User: The target is UPF0125 protein IPMB12_04405, from Orbaceae.

Target sequence: MINIEVIYALPEQSYAQTLQVNEGCTIQDAITQSGILQQVHLELPPYAVGIWGRRAQLEDLVKDGDRIEIYRELLDDPKEIRRRRGVMKRK

Starting nanobody, numbered sequentially: QVQLQESGGGLVQAGGSLRLSCAASGSISSISALGWYRQAPGKQRELVAVIAKGGTNYADSVKGRFTISRDNAKNTVYLQMDSLRPEDTAVYYCNAGKLSSSAKNYWGQGTQVTVSS

Modelled complex:
């Protein structure tokens, strides 16, 4: 058993869960066990993940003491990516 | 599709106990987690407990009082609620989640739990 933290930060509110998982747990499995996304969303949006502020993949294994971060706006959303890069003209 | 049927809600005095059940049926082969969430009038839905292949998770407010368990043969998840408090009053919803990048959630109809002081 290892201890991890899952954080989901939105502009208006942050959510956090601390939980124990088995060795060999993936980031996706940890997020699933945390229940954090279903607390916020009836239907899950696309999301990206990181560990300690660095980008990660859902299939990556977690380690004891990891802080898993969920980022909604980091997933491949062409409209969001263009807006952040300034592709759309400023009004 | 996945169907979820909740039962076991009701009226109970503070300090009492209730056991909620949620039976899952239908296309359940890809369900990776079962859980309980609750919503009181005028409040946001909050996590209560989750059970998945890797273990369980509980909201801090219910740790030590509530226990989630599963009967795999019946595809049923239970929530044993002990030492109930008036602030536990809410509609309790069962949730079943699939593991995927476009994950779908399934929700039960909800069962009312009312804890009187």
């Amino acid at each position: 058993m290892i201890n991890i933290e899952v954080i989901y930060a939105l502009p208006e509110q942050s959510y956090a869960q601390t939980l124990q998982v088995n060795e060999g747990c993936t980031i996706q499995d940890a997020i699933t066990q945390s229940g954090i996304l279903q607390q916020v969303h009836l239907e899950l949006p696309p999301y990206a993940v990181g560990i300690w502020g660095r980008r990660a993949q859902l299939e990556d294994l977690v380690k004891d003491g990891d802080r898993i971060e969920i980022y909604r706006e980091l997933l491949d959303d062409p409209k969001e990516i263009r807006r952040r890069r300034g592709v759309m003209k400023r009004k | 599709q996945v169907q979820l049927q909740e039962s076991g809600g009701g009226l109970v005095q503070a300090g009492g106990s209730l056991r909620l059940s949620c039976a899952a049926s239908g296309s359940i082969s890809s369900i990776s987690a079962l859980g309980w969430y609750r919503q009181a009038p005028g409040k946001q839905r909050e996590l209560v407990a989750v059970i998945a292949k890797g273990g369980t998770n509980y909201a801090d407010s219910v740790k030590g009082r509530f226990t989630i368990s599963r009967d795999n043969a019946k595809n049923t998840v239970y929530l044993q609620m002990d030492s109930l408090r008036p602030e536990d009053t809410a509609v309790y919803y069962c949730n079943a989640g699939k593991l995927s990048s476009s994950a779908k959630n399934y929700w039960g109809q909800g069962t009312q739990v009312t804890v009187s002081s």

Advisor: Every structure and binding outcome here comes from computation rather than measurement.

User: In the first trial, does the nanobody attach better after p.Gly54Ser, p.Gly97Leu and p.Leu99Phe?

Advisor: Yes, it is predicted to attach better, and this becomes the reference. In CDR3, Leu97 meets target Thr32, Leu37 and Gln38, where glycine made no stable contact. Phe99 extends beyond target Gln28 to Ile31, Leu37 and Leu58. In CDR2, Ser54 trades a backbone hydrogen bond to target Asn22 for a side-chain one to Gln33. Burying hydrophobic surface probably helps, though no replacement is tested alone.

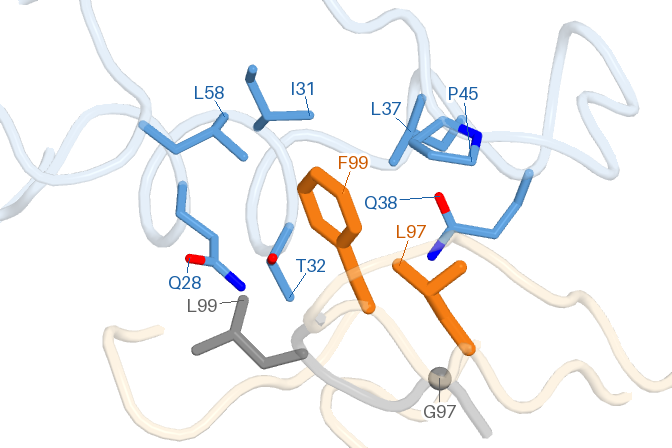
Replacements p.Leu99Phe and p.Gly97Leu (old side chains gray, new orange) beside target Gln28, Leu37, Gln38 and Leu58 (blue). The close-ups each come from a single predicted structure, whose polar contacts are dashed; the text goes by what most predictions agree on, which may be fewer bonds.

User: Is binding enhanced by p.Ser54Thr, p.Ser101Thr and p.Ala103Leu?

Advisor: Yes, predicted binding is enhanced, and all three join the reference. Alanine at CDR3 position 103 only grazed the target, whereas leucine rests against its Leu42, Leu44 and Pro45, a plausible hydrophobic match. Thr54 keeps serine's contacts, and Thr101 stays peripheral.

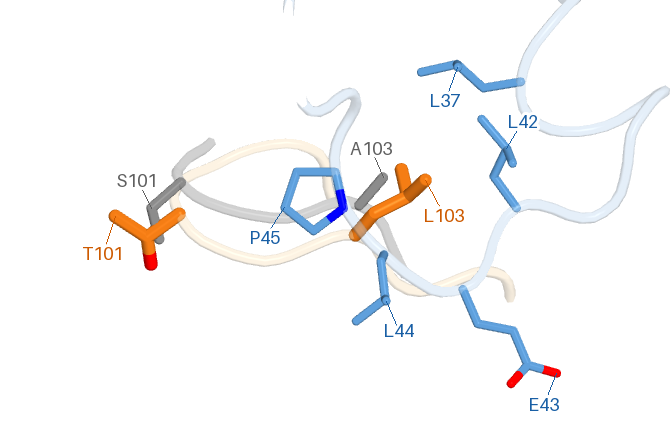
Replacements p.Ala103Leu and p.Ser101Thr near target Leu42, Leu44 and Pro45.

User: Does the variant with p.Lys53Phe and p.Leu97Ile lose affinity?

Advisor: Yes, much predicted affinity is lost. Lys53 in CDR2 lay near target Asp29, while phenylalanine finds no lasting partner. Ile97 only brushes target Gln38, against which leucine packed. Losing a positive charge near an acid, or branching closer to the backbone at 97, could be responsible.

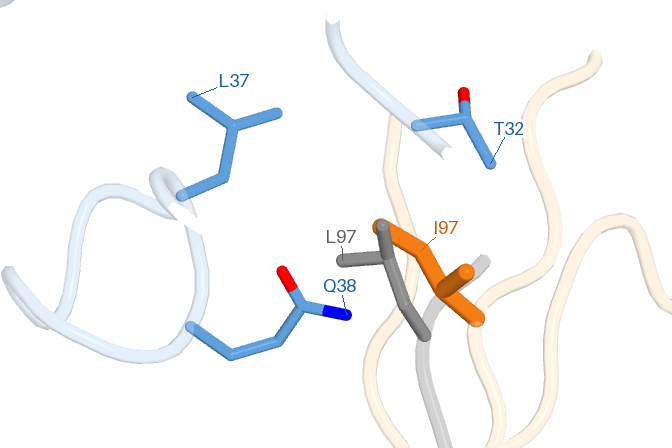
Replacement p.Leu97Ile near target Thr32, Leu37 and Gln38.

User: Do p.Leu97Trp, p.Phe99Trp and p.Asn105Asp improve attachment?

Advisor: No, the model has it attaching less well. Trp97 reaches more of the target, but Trp99 loses target Leu37, Pro46 and the backbone hydrogen bond to Gln28. Also in CDR3, Asp105 drops asparagine's hydrogen bond to the backbone of target Leu42. The larger rings apparently do not compensate.

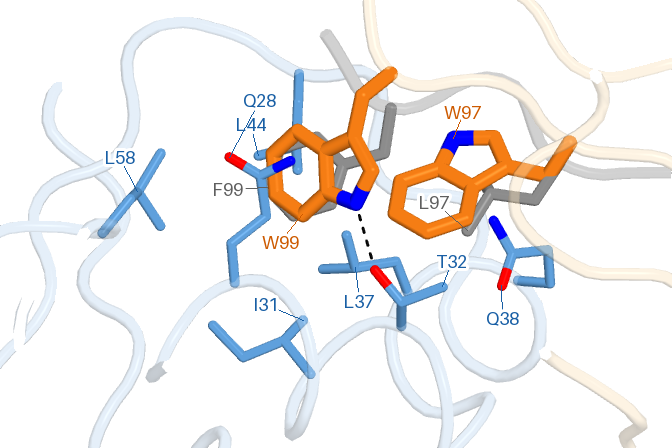
Replacements p.Phe99Trp and p.Leu97Trp among target Gln28, Ile31, Leu37 and Gln38.

User: Is binding enhanced with p.Ala33Asp, p.Ala52Val and p.Leu97Ile?

Advisor: No, it is greatly diminished in the prediction. Asp33 in CDR1 hydrogen-bonds to target Thr32, which alanine only skimmed, but may be repelled by target Asp29. Val52 in CDR2 adds contacts with both, and Ile97 shifts off target Gln38. Framework Tyr37 loses its hydrogen bond to the backbone of target Gly35.

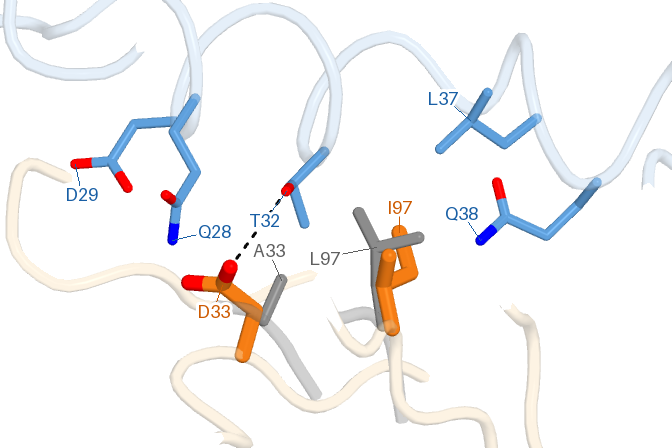
Replacements p.Leu97Ile and p.Ala33Asp near target Asp29, Thr32 and Gln38, with the old binder laid onto the new pose.

User: Do p.Ala52Trp, p.Leu97Lys and p.Phe99Tyr cost affinity?

Advisor: Yes, predicted affinity falls sharply, and no reliable pose emerges, so the new contacts are unknown. Tryptophan may not fit where Ala52 met target Gln33, and the other two bring polar groups near hydrophobic target Leu37.

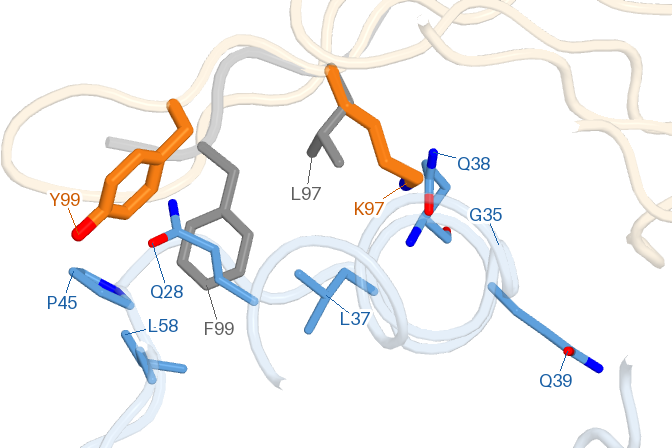
Replacements p.Phe99Tyr and p.Leu97Lys laid onto the reference pose near target Gln28, Leu37 and Gln38.

User: Does it attach better after p.Gly55Leu, p.Thr101Ile and p.Leu103Phe?

Advisor: No, it is expected to attach far less well. Leu55 in CDR2 gains packing with target Asn22 and Gln33, but neighboring Thr54 loses its hold on target Asp29 and Gln33. Phe103 exchanges target Leu42, Leu44 and Pro45 for Leu37, while Ile101 remains marginal. Added bulk may unsettle both loops.

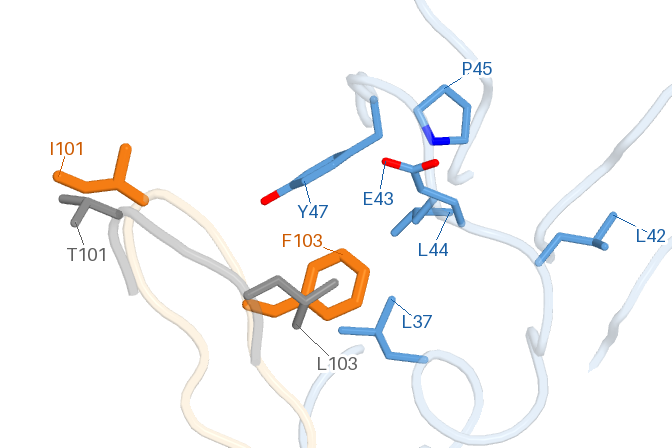
Replacements p.Leu103Phe and p.Thr101Ile near target Leu37, Leu42, Pro45 and Tyr47.

User: Is binding enhanced by p.Thr54Gln, p.Asn57His and p.Phe99Gln?

Advisor: No, computed binding is much diminished. Gln99 hydrogen-bonds to target Gln28 but abandons Leu37, Pro46 and Leu58, probably a poor exchange. His57 in CDR2 keeps asparagine's hydrogen bond to target Gln17 but loses the one to the Ser34 backbone. Gln54 bonds to the backbone of target Asp29 instead of to Gln33.

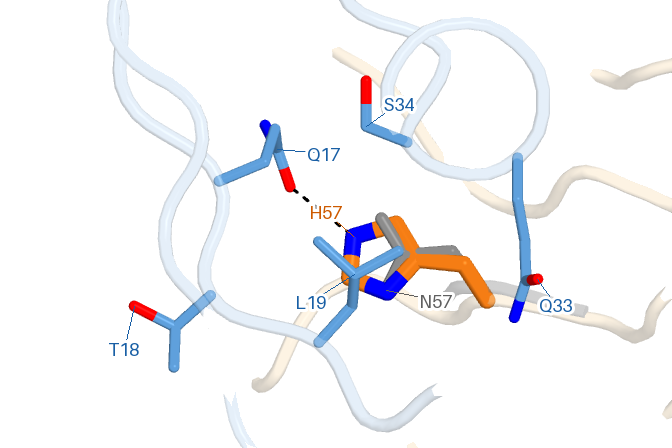
Replacement p.Asn57His beside target Gln17, Leu19, Gln33 and Ser34.

User: Does the variant with p.Gly55Arg and p.Leu103Phe lose affinity?

Advisor: Yes, the predicted loss is large. Arg55, like glycine, makes only glancing contact, and Thr54 again leaves target Asp29. Phe103 reaches target Leu37, Leu42 and Tyr47 but gives up Leu44 and Pro45. Both trials with Phe103 also change Gly55, so the blame cannot be divided.

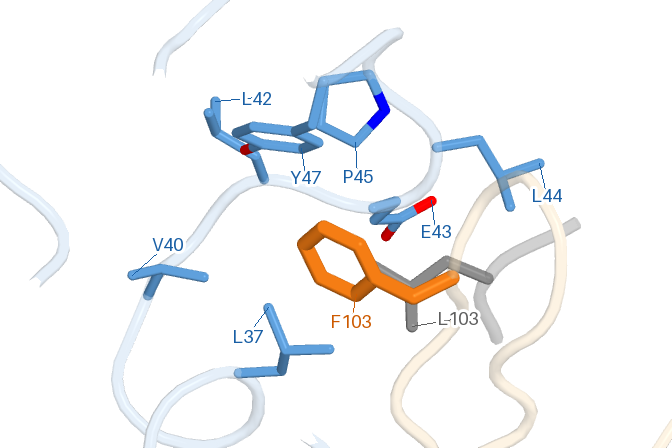
Replacement p.Leu103Phe among target Leu37, Leu42, Leu44 and Tyr47.

User: Do p.Thr54Asn, p.Gly55Ser and p.Phe99Leu improve attachment?

Advisor: No, modelled attachment is far weaker, with no trustworthy pose to explain it. The replacements put at risk Thr54's hydrogen bond to target Gln33, Phe99's broad packing, and any backbone shape that depends on Gly55.

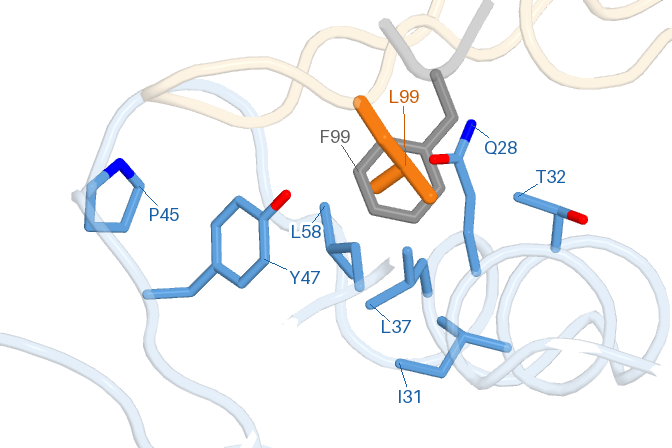
Replacement p.Phe99Leu near target Gln28, Leu37 and Leu58.

User: Is binding enhanced by p.Leu97Val, p.Phe99Leu and p.Leu103Asn?

Advisor: No, it is predicted to be diminished. Val97 scarcely reaches target Gln38, Leu99 retreats to target Gln28 and Thr32, and polar Asn103 no longer holds the target's Leu42, Leu44 and Pro45. All three reduce hydrophobic surface, the likely cause.

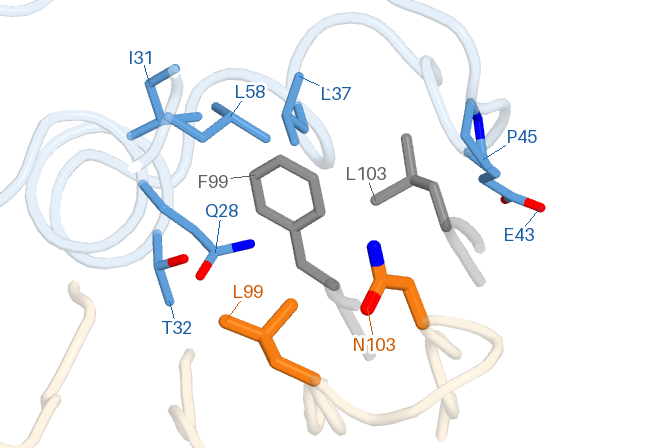
Replacements p.Phe99Leu and p.Leu103Asn near target Gln28, Thr32, Leu37 and Pro45.

User: Do p.Phe99Leu and p.Leu103Ala cost affinity?

Advisor: Yes, computed affinity is lost. Both restore starting residues: Leu99 keeps target Gln28 and Leu37 but misses Pro46 and Leu58, and Ala103 only skims the loop around target Leu44. Other contacts hold, supporting the value of Phe99 and Leu103 as a pair.

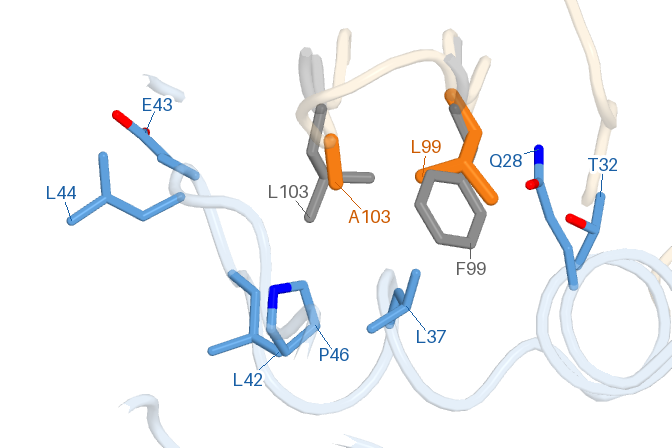
Replacements p.Phe99Leu and p.Leu103Ala near target Gln28, Leu37, Leu42 and Leu44.

User: Does it attach better after p.Asn57Tyr and p.Asn95Ser?

Advisor: No, it is predicted to attach far less well, and its pose is uncertain. Tyrosine may be too large to reproduce Asn57's hydrogen bonds to target Gln17 and Ser34. Serine may fall short of target Gln38, which Asn95 touches from the base of CDR3.

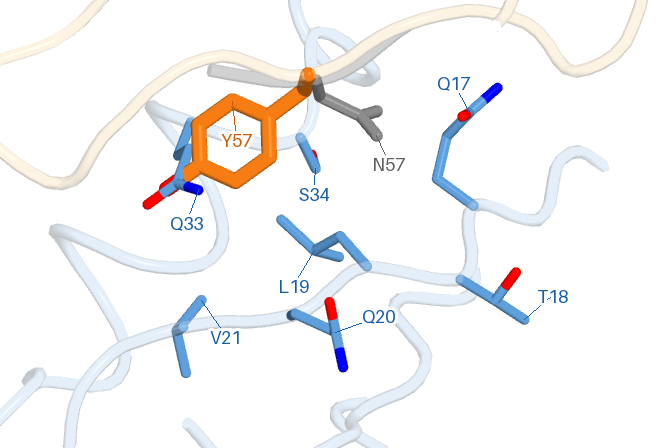
Replacement p.Asn57Tyr laid onto the reference pose near target Gln17, Leu19 and Ser34.

User: Is binding enhanced by p.Ser100Gly and p.Ser102Lys?

Advisor: Yes, predicted binding is enhanced, and both enter the reference. These CDR3 positions touch the target only lightly, before and after. However, Leu103 gains a backbone-to-backbone hydrogen bond with target Glu43, Leu97 gains target Leu37, and Phe99 gains target Pro45 while losing its bond to Gln28. Glycine may let the loop settle differently, and lysine may suit the nearby Glu43, though no salt bridge appears.

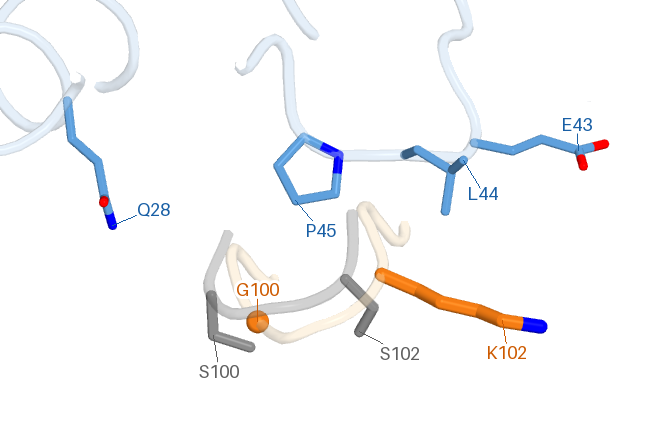
Replacements p.Ser102Lys and p.Ser100Gly near target Gln28, Glu43 and Pro45.

User: Does the variant with p.Thr56Asn, p.Asn57Thr and p.Leu103His lose affinity?

Advisor: Yes, a large loss is predicted. Asn56 in CDR2 preserves the backbone hydrogen bond to target Gln33, but Thr57 also bonds there, giving up the bonds to target Gln17 and Ser34. His103 bonds to the backbone of target Leu44 instead of Glu43 and loses packing with Leu42 and Leu44. A new salt bridge from Lys53 to target Asp29 does not rescue the variant.

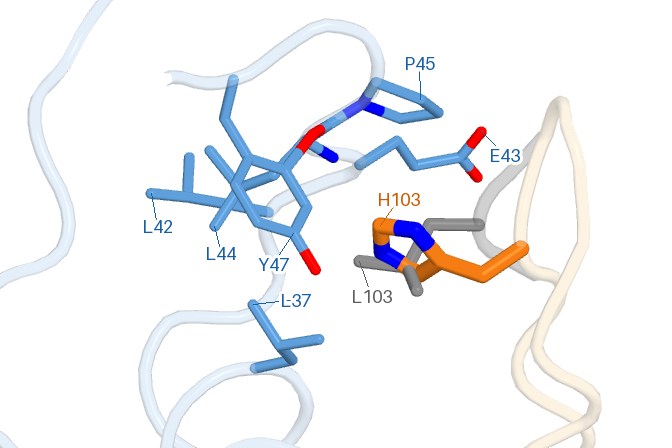
Replacement p.Leu103His beside target Leu37, Glu43, Leu44 and Pro45.

User: Do p.Ala52Arg and p.Leu97Ser improve attachment?

Advisor: No, predicted attachment is far weaker, and the complex cannot be placed with confidence. Arginine may crowd target Gln33, while serine is probably too small and polar to replace leucine against target Leu37 and Gln38.

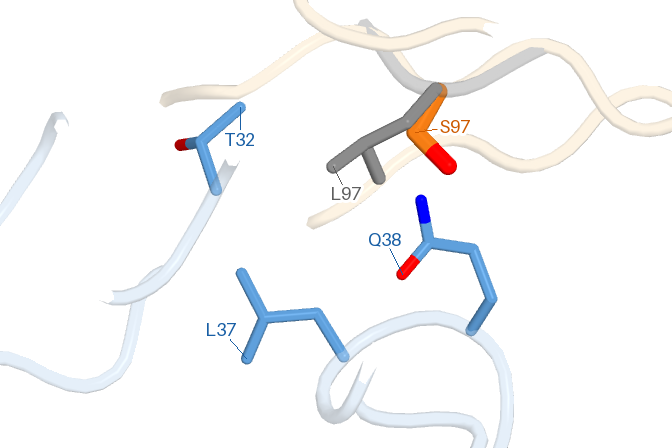
Replacement p.Leu97Ser laid onto the reference pose near target Thr32, Leu37 and Gln38.

User: Which design is best overall?

Advisor: The reference from the fourteenth trial, predicted to bind far better than the start, with a confidently modelled interface. It carries p.Gly54Thr, p.Gly97Leu, p.Leu99Phe, p.Ser100Gly, p.Ser101Thr, p.Ser102Lys and p.Ala103Leu.

Final sequence: QVQLQESGGGLVQAGGSLRLSCAASGSISSISALGWYRQAPGKQRELVAVIAKTGTNYADSVKGRFTISRDNAKNTVYLQMDSLRPEDTAVYYCNALKFGTKLKNYWGQGTQVTVSS

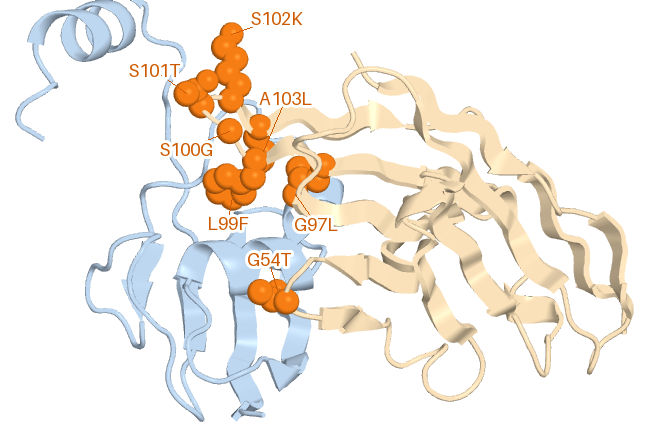
The final complex, with the target pale blue, the binder pale orange and side chains that differ from the start as orange spheres.

User: What does this target want from a binder?

Advisor: The predictions favor three hydrophobic CDR3 side chains around target Leu37: leucine at 97, also meeting target Gln38; phenylalanine at 99, reaching target Gln28, Pro45, Pro46 and Leu58; and leucine at 103, against target Leu42 and Leu44. Glycine at 100 with lysine at 102 appears to help seat them.

In CDR2, they favor compact residues: Ala52 and a hydroxyl at 54 facing target Gln33, glycine at 55, and Asn57 bonding to target Gln17 and Ser34. Framework Tyr37 and Trp107, never varied, also meet target Gln38.

They disfavor shrinking, enlarging or making polar the three hydrophobic residues, as well as isoleucine at 97, bulk at 52, 55 or 57, and an acid near target Asp29. Because every trial combines replacements, each single-position preference remains an inference.